# Tuning a nanobody against bacterial 3-dehydroquinate dehydratase

A glutamine ends the target chain, bacterial 3-dehydroquinate dehydratase, and the starting nanobody gathers four residues around it. Nearby lie acidic loops and a partly hydrophobic helix. All structures and binding effects here are computed, and none is measured.

Target: MAEIDARLQALGRELDVEVESFQTNHEGEMCERIHQAYADGVDAVLINAGAWTHYSYGIRDALAILPVPIVEIHMSNIHAREPFHHQSVFAEIAKGQICGFGTESYLLGLCAAVAATAQ

Starting nanobody: QVQLVESGGGSVQAGGSLRLSCAASGRTSSIRSMAWFRQAPGKERENVAVILLYNGYAYYAESVKGRFTISRDNAKNTVYLQMNSLKPEDTAVYYCAARYLFGRNVYSASSYKYWGQGTQVTVSS

The two are predicted to dock like this:
């Protein structure tokens, strides 16, 4: 995660973007962080929610308050796995999804977020 | 490289209304958000309202919610602040600001690179 963060920071500098990373194993902490992102007035969110992607309506409801693009990130191609991995409860609130490119999914997601907020 | 010119300030009695305008010129296509700030004598400059330019979403300071509305006319590169139900404590110099940086704090004055000259709003009792 530290390597992904360092690469995101470097790409952010090239794109004139401030990047802040957060990681937790606790669903409630993720919800609280998302609420804080709204309070801070962030411009976009990239989220890799792991298994929560398939069932967490708590995280979905937290994300739904954000008035800015949400880019859903997966390192693996979730559509090439078991059928229950195909479903994302975030799908109707996300601006888009980047999956299957390993750590590059995060960097591509940052590019997508910047493009989605361009005039 | 971006110029901001405010207009619409003036004097009004409490309960009245004013509409501020901010015309942006120059390299405006890279601006992420625009905002109104205000500074009363002896106080620090404070955020009043922010508008995100790509989707029109607006943020407001608690003290002005329900009374002020920020809006944009994309065709004219102009941002407005409609101020209703004005109070003496709304008396201040109002500044338009524009933000280049894509980040996380639309409320902080330090996030805004370009500033207008300011326009005086005076609300008398």
């Amino acid at each position: 995660m530290a390597e992904i963060d360092a690469r995101l920071q470097a790409l952010g500098r090239e794109l004139d973007v401030e990047v802040e990373s957060f990681q937790t194993n606790h669903e409630g902490e993720m919800c609280e962080r998302i609420h804080q992102a709204y309070a801070d007035g962030v411009d976009a969110v990239l989220i890799n929610a792991g298994a929560w992607t398939h069932y967490s309506y708590g995280i979905r409801d937290a994300l739904a308050i954000l008035p800015v693009p949400i880019v859903e990130i997966h390192m693996s191609n979730i559509h090439a796995r078991e059928p229950f991995h195909h479903q994302s409860v975030f799908a109707e609130i996300a601006k888009g999804q980047i999956c299957g490119f390993g750590t590059e999914s995060y960097l591509l997601g940052l590019c997508a977020a910047v493009a989605a907020t361009a005039q | 490289q971006v110029q901001l010119v405010e207009s619409g300030g003036g004097s009004v009695q409490a309960g009245g209304s004013l509409r501020l305008s901010c015309a942006a010129s120059g390299r405006t296509s890279s601006i992420r958000s625009m905002a109104w700030f205000r500074q009363a004598p002896g106080k620090e400059r404070e955020n009043v309202a922010v508008i995100l330019l790509y989707n029109g979403y607006a943020y407001y300071a608690e003290s002005v919610k329900g009374r002020f509305t920020i809006s944009r006319d994309n065709a004219k590169n102009t941002v407005y602040l409609q101020m209703n139900s004005l109070k003496p404590e709304d008396t201040a110099v109002y500044y338009c600001a524009a933000r280049y940086l894509f980040g996380r704090n639309v409320y902080s004055a330090s996030s805004y690179k370009y500033w207008g000259q300011g326009t005086q709003v005076t609300v008398s009792s």

Numbering is sequential along each chain, with no antibody scheme. That glutamine is target Q119, contacted by binder T28, I31, L53 and R72. CDR2 lies near target P67 and P69, while CDR3 reaches the target's D16–E20 and D40–D43 stretches. Each step modifies the working design, the best so far, and is compared with it.

## Step 1: L101G + R104V

By the model, this pair is more likely to bind, and it becomes the working design. In CDR3, R104 gives up a salt bridge to target E20, and valine rests against target E18 and E20 instead. Position 101 only grazes the target either way, though glycine may let the loop relax. The two effects cannot be separated.

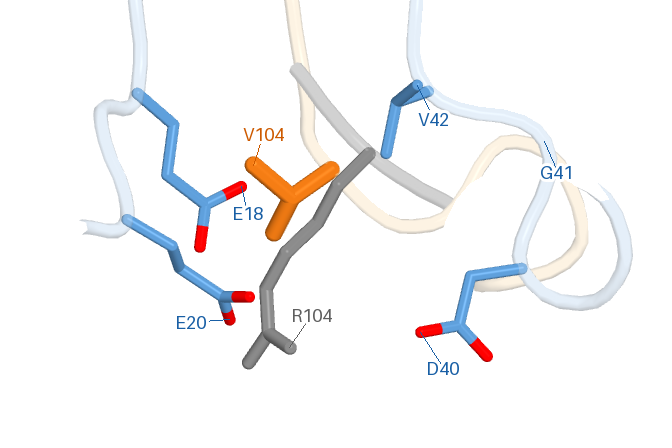
R104V near target E18 and E20, with the old side chain gray, the new one orange and target residues blue. Throughout, dashed lines are the polar contacts of just the one model drawn; the text counts only contacts that most of the models share.

## Step 2: R99N + V106A

Predicted binding becomes far less likely, so both changes are dropped. The model cannot place the nanobody reliably. Neutral asparagine cannot reproduce R99's salt bridge to target D43, and alanine offers less surface than V106 lays against target G41. Either could matter.

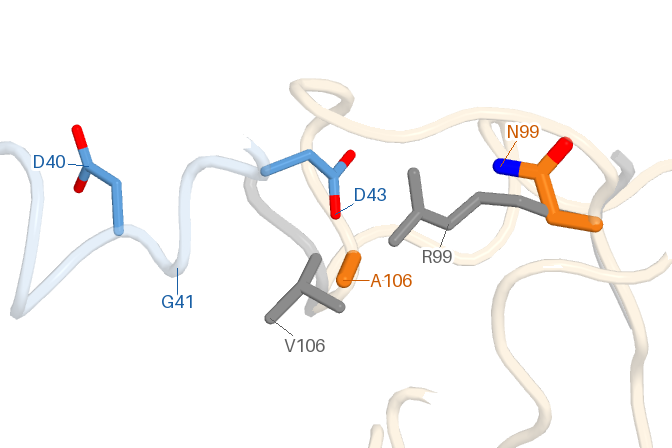
R99N + V106A overlaid on the earlier pose, near target D40, G41 and D43.

## Step 3: G103R

This single change makes the nanobody far more likely to bind, by the model, and is kept. Glycine offered only a backbone hydrogen bond to target D43. Arginine retains it, adds a salt bridge and a hydrogen bond to target D16, and lies against target E18. A long cationic side chain appears well matched to this acidic loop.

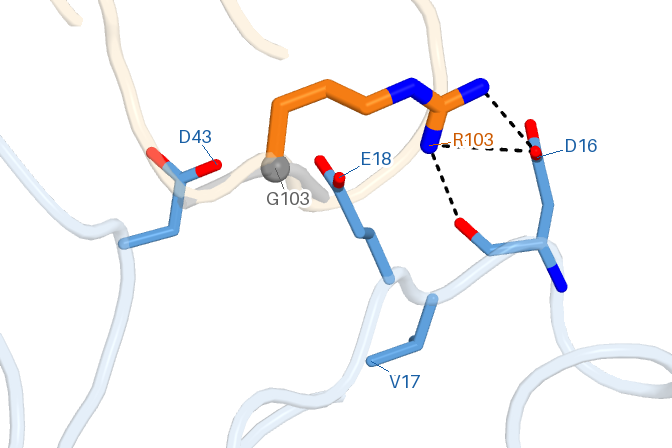
G103R with target D16, V17, E18 and D43.

## Step 4: Y59Q + F102Y

The model rates this variant far less likely to bind, and it is set aside with no dependable pose. Y59, in CDR2, lay against target G41. F102 sat among target V17, A44, A113 and V114, a hydrophobic pocket where tyrosine's hydroxyl may be crowded or left without a partner.

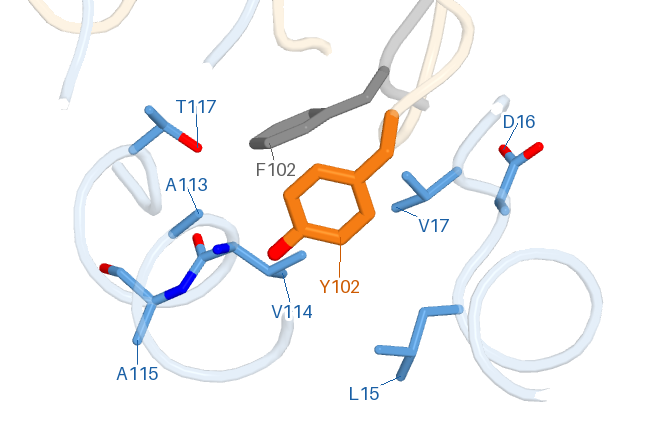
F102Y overlaid on the earlier pose, near target V17, A113 and V114.

## Step 5: N55L + F102Y + V104K

The computed chance of binding falls sharply, and the working design stays. No convincing complex forms. Leucine cannot make N55's hydrogen bond to the backbone of target P67, while lysine would seem to suit target E18 and E20. F102Y is shared with the previous step, which makes it a suspect without isolating it.

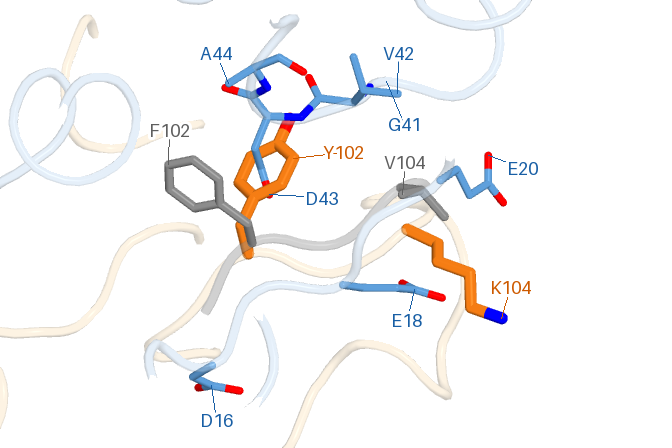
F102Y + V104K overlaid on the earlier pose, near target D16, E18 and E20.

## Step 6: Y57F + F102I + Y107H

Together these are more likely to bind in the model, and all three carry forward. F57 loses the hydrogen bond to target Y38 but stays against target P67. I102 keeps its backbone bonds to target D16 and E18, with packing narrowed to target V17, D43 and V114. H107 rests on target D40 as tyrosine did. Small contacts shift elsewhere, but nothing clearly explains the gain.

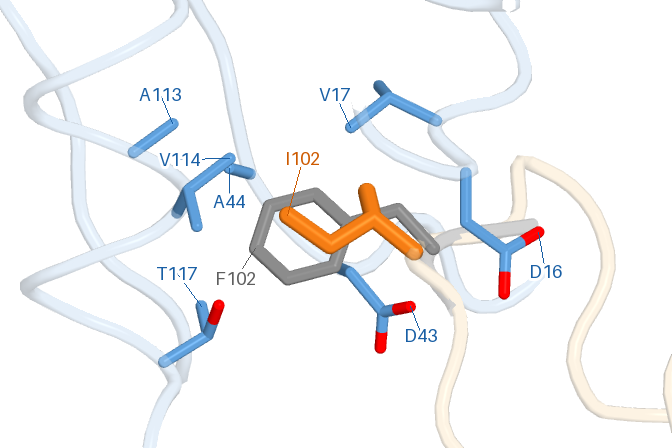
F102I among target V17, D43 and V114.

## Step 7: Y59H + R103K + N105R

Binding is far less likely, by the model, so none is kept. The pose is uncertain. Lysine preserves R103's charge but may not reproduce its bonding to target D16. The replacements for Y59, by target G41, and N105, by target D40, could also be responsible.

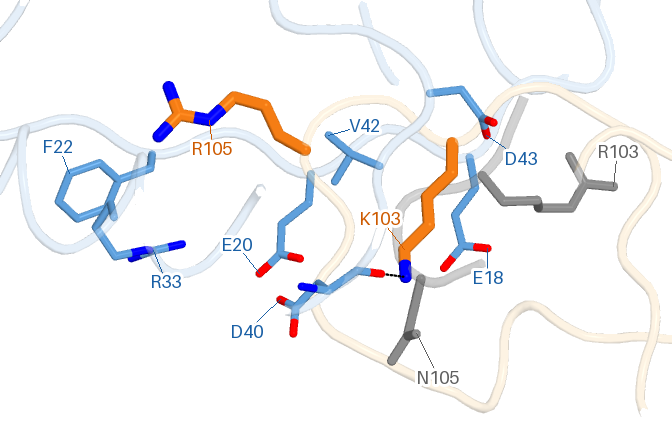
R103K + N105R near target E18, D40 and D43.

## Step 8: I31M + R32G + L52V

This trio is predicted to be far less likely to bind and is discarded. It yields no trustworthy placement. Glycine removes the CDR1 arginine that hydrogen-bonds to target V114 and T117, plausibly the main cost: I31 contacts the target through its backbone, and L52 hardly reaches it.

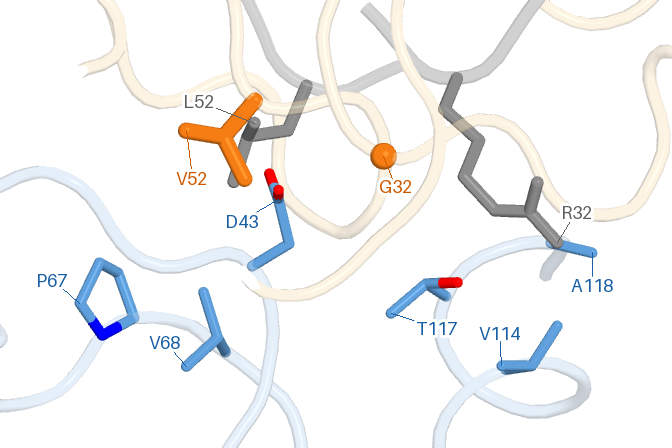
R32G + L52V near target D43, V68, V114 and T117.

## Step 9: R32K + N105D

The model finds this pair less likely to bind, leaving the working design unchanged. K32 still holds target T117 but loses the bond to target V114's backbone. D105 puts a negative charge beside target D40, probably causing repulsion. Binder R72 also releases target Q119, while binder S29 picks it up.

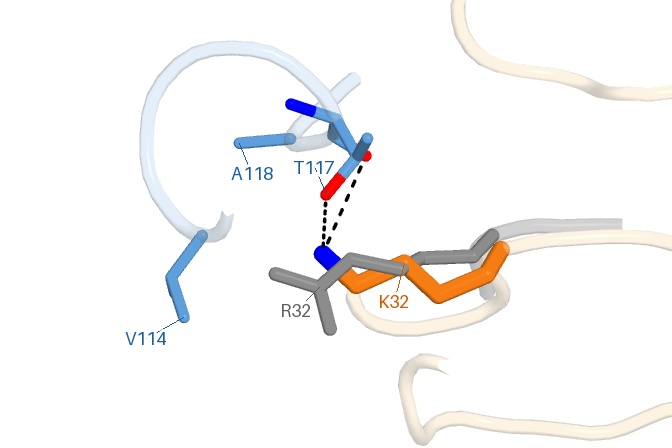
R32K beside target V114, T117 and A118.

## Step 10: L52R + G101L + V106I

These changes leave the nanobody far less likely to bind, as modelled, and are not adopted. No reliable pose emerges. All three add bulk: at 52 and 101, which only brush the target, and at 106, whose backbone pairs with target D40 and G41. Crowding is one possible explanation.

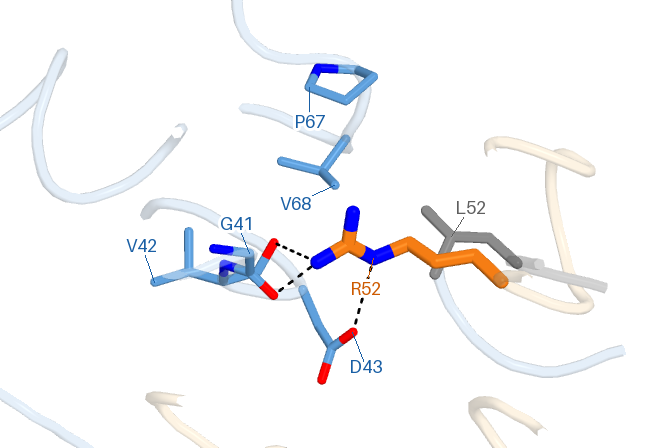
L52R near target G41, D43 and V68.

## Step 11: V104I

Predicted binding is about as likely as before, so valine stays. Isoleucine makes the same backbone bond to target E18 and the same packing against target E18 and E20. Its extra carbon apparently finds nothing new to touch.

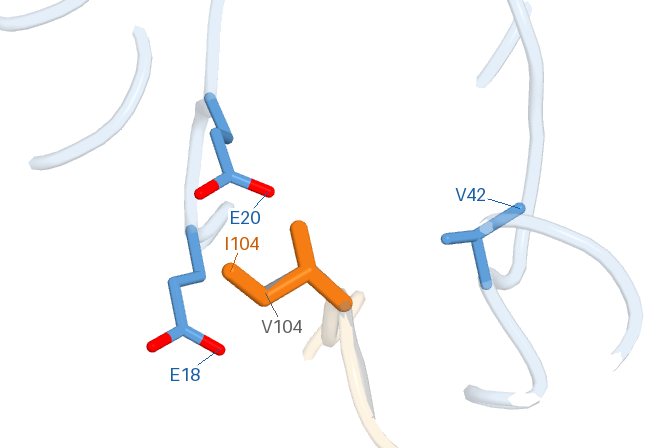
V104I beside target E18, E20 and V42.

## Step 12: Y59N

The model sees essentially no difference in the chance of binding, and tyrosine remains. Asparagine loses the packing on target G41 and makes no lasting contact, suggesting that the ring contributes little.

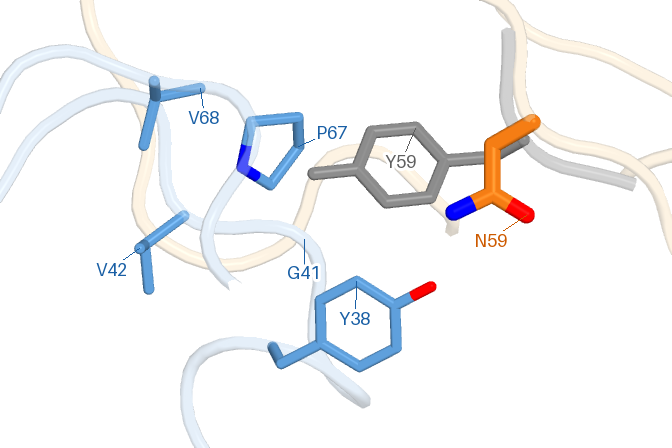
Y59N near target Y38, G41 and P67.

## Step 13: R32W + R103D

By the model, the pair is far less likely to bind, and both arginines stay. The complex cannot be placed with confidence. Tryptophan is unlikely to reproduce R32's bonds to target V114 and T117, and aspartate would turn R103's attraction to target D16 into repulsion.

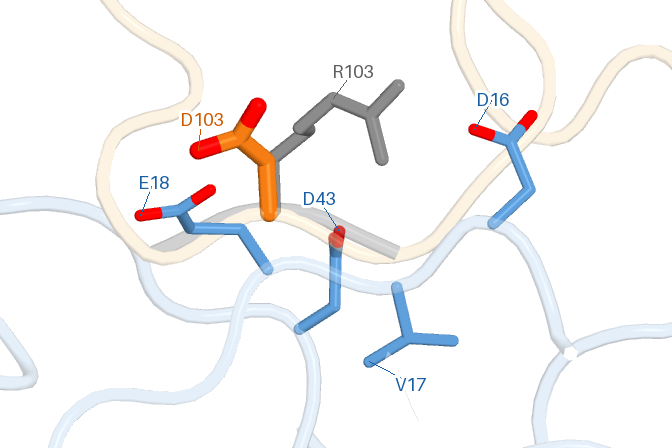
R103D near target D16, E18 and D43.

## Step 14: Y59F + R99Q

This variant comes out far less likely to bind in the model and is rejected. F59 still lies on target G41 and now reaches target P67, but Q99 loses the salt bridge to target D43. Since position 59 tolerated asparagine, the missing charge is the likelier cause.

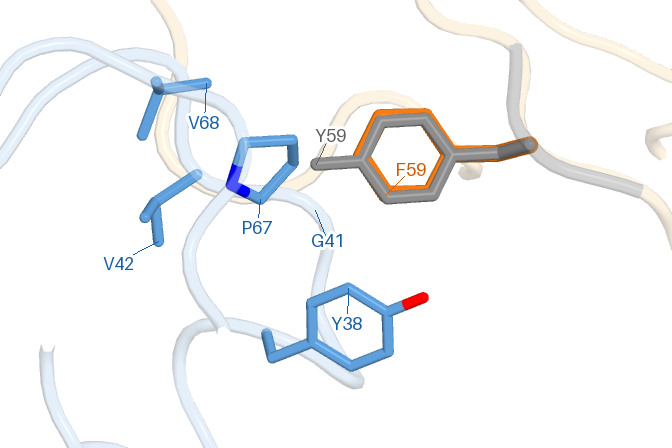
Y59F near target Y38, G41 and P67.

## Step 15: N55L + N105Y + H107Y

Modelled binding is far less likely, and the working design stands. No dependable pose is found. Leucine again removes the side chain that bonds to target P67's backbone, and both residues against target D40 grow larger. Tyrosine at 107 worked in earlier designs, so suspicion leans toward the other two.

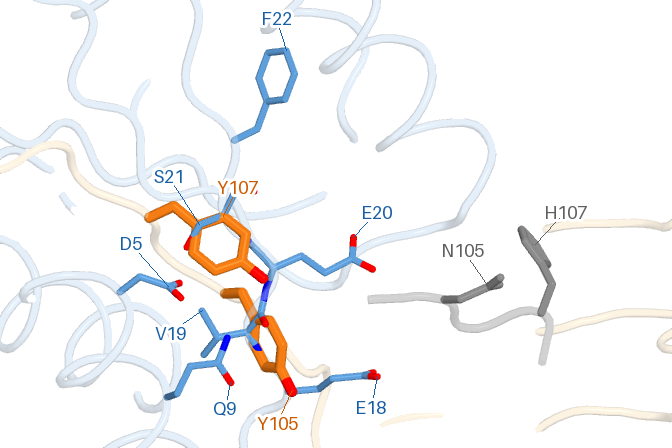
N105Y + H107Y overlaid on the earlier pose, with target E18, E20 and F22.

## The resulting design

The best design comes from step 6 and carries Y57F + L101G + F102I + G103R + R104V + Y107H. By the model, it is far more likely to bind than the start, and its interface is confidently predicted.

Final nanobody: QVQLVESGGGSVQAGGSLRLSCAASGRTSSIRSMAWFRQAPGKERENVAVILLYNGFAYYAESVKGRFTISRDNAKNTVYLQMNSLKPEDTAVYYCAARYGIRVNVHSASSYKYWGQGTQVTVSS

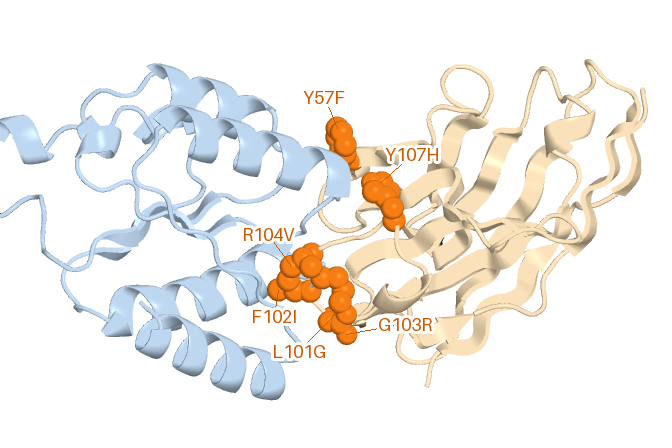
The whole final complex, with the target pale blue, the binder pale orange and changed side chains as orange spheres.

## What this target wants

The predictions favor arginine at binder 103, facing target D16, the only gain traced to a single change. They also favor keeping R99 against target D43 and R32 against target V114 and T117, though both were changed only in combinations.

At binder 102, a nonpolar side chain, isoleucine or phenylalanine, suits the pocket at target V17 and V114, while CDR3's backbone bonds to the loops on either side. Valine or isoleucine serves at 104, and 59 tolerates losing its ring. N55 is worth retaining for target P67, and the contacts around target Q119 remain in the final design.

On the evidence of combined changes, the predictions argue against tyrosine at 102, acidic residues at 103 or 105, and replacing those three arginines, even with lysine at 32 or 103.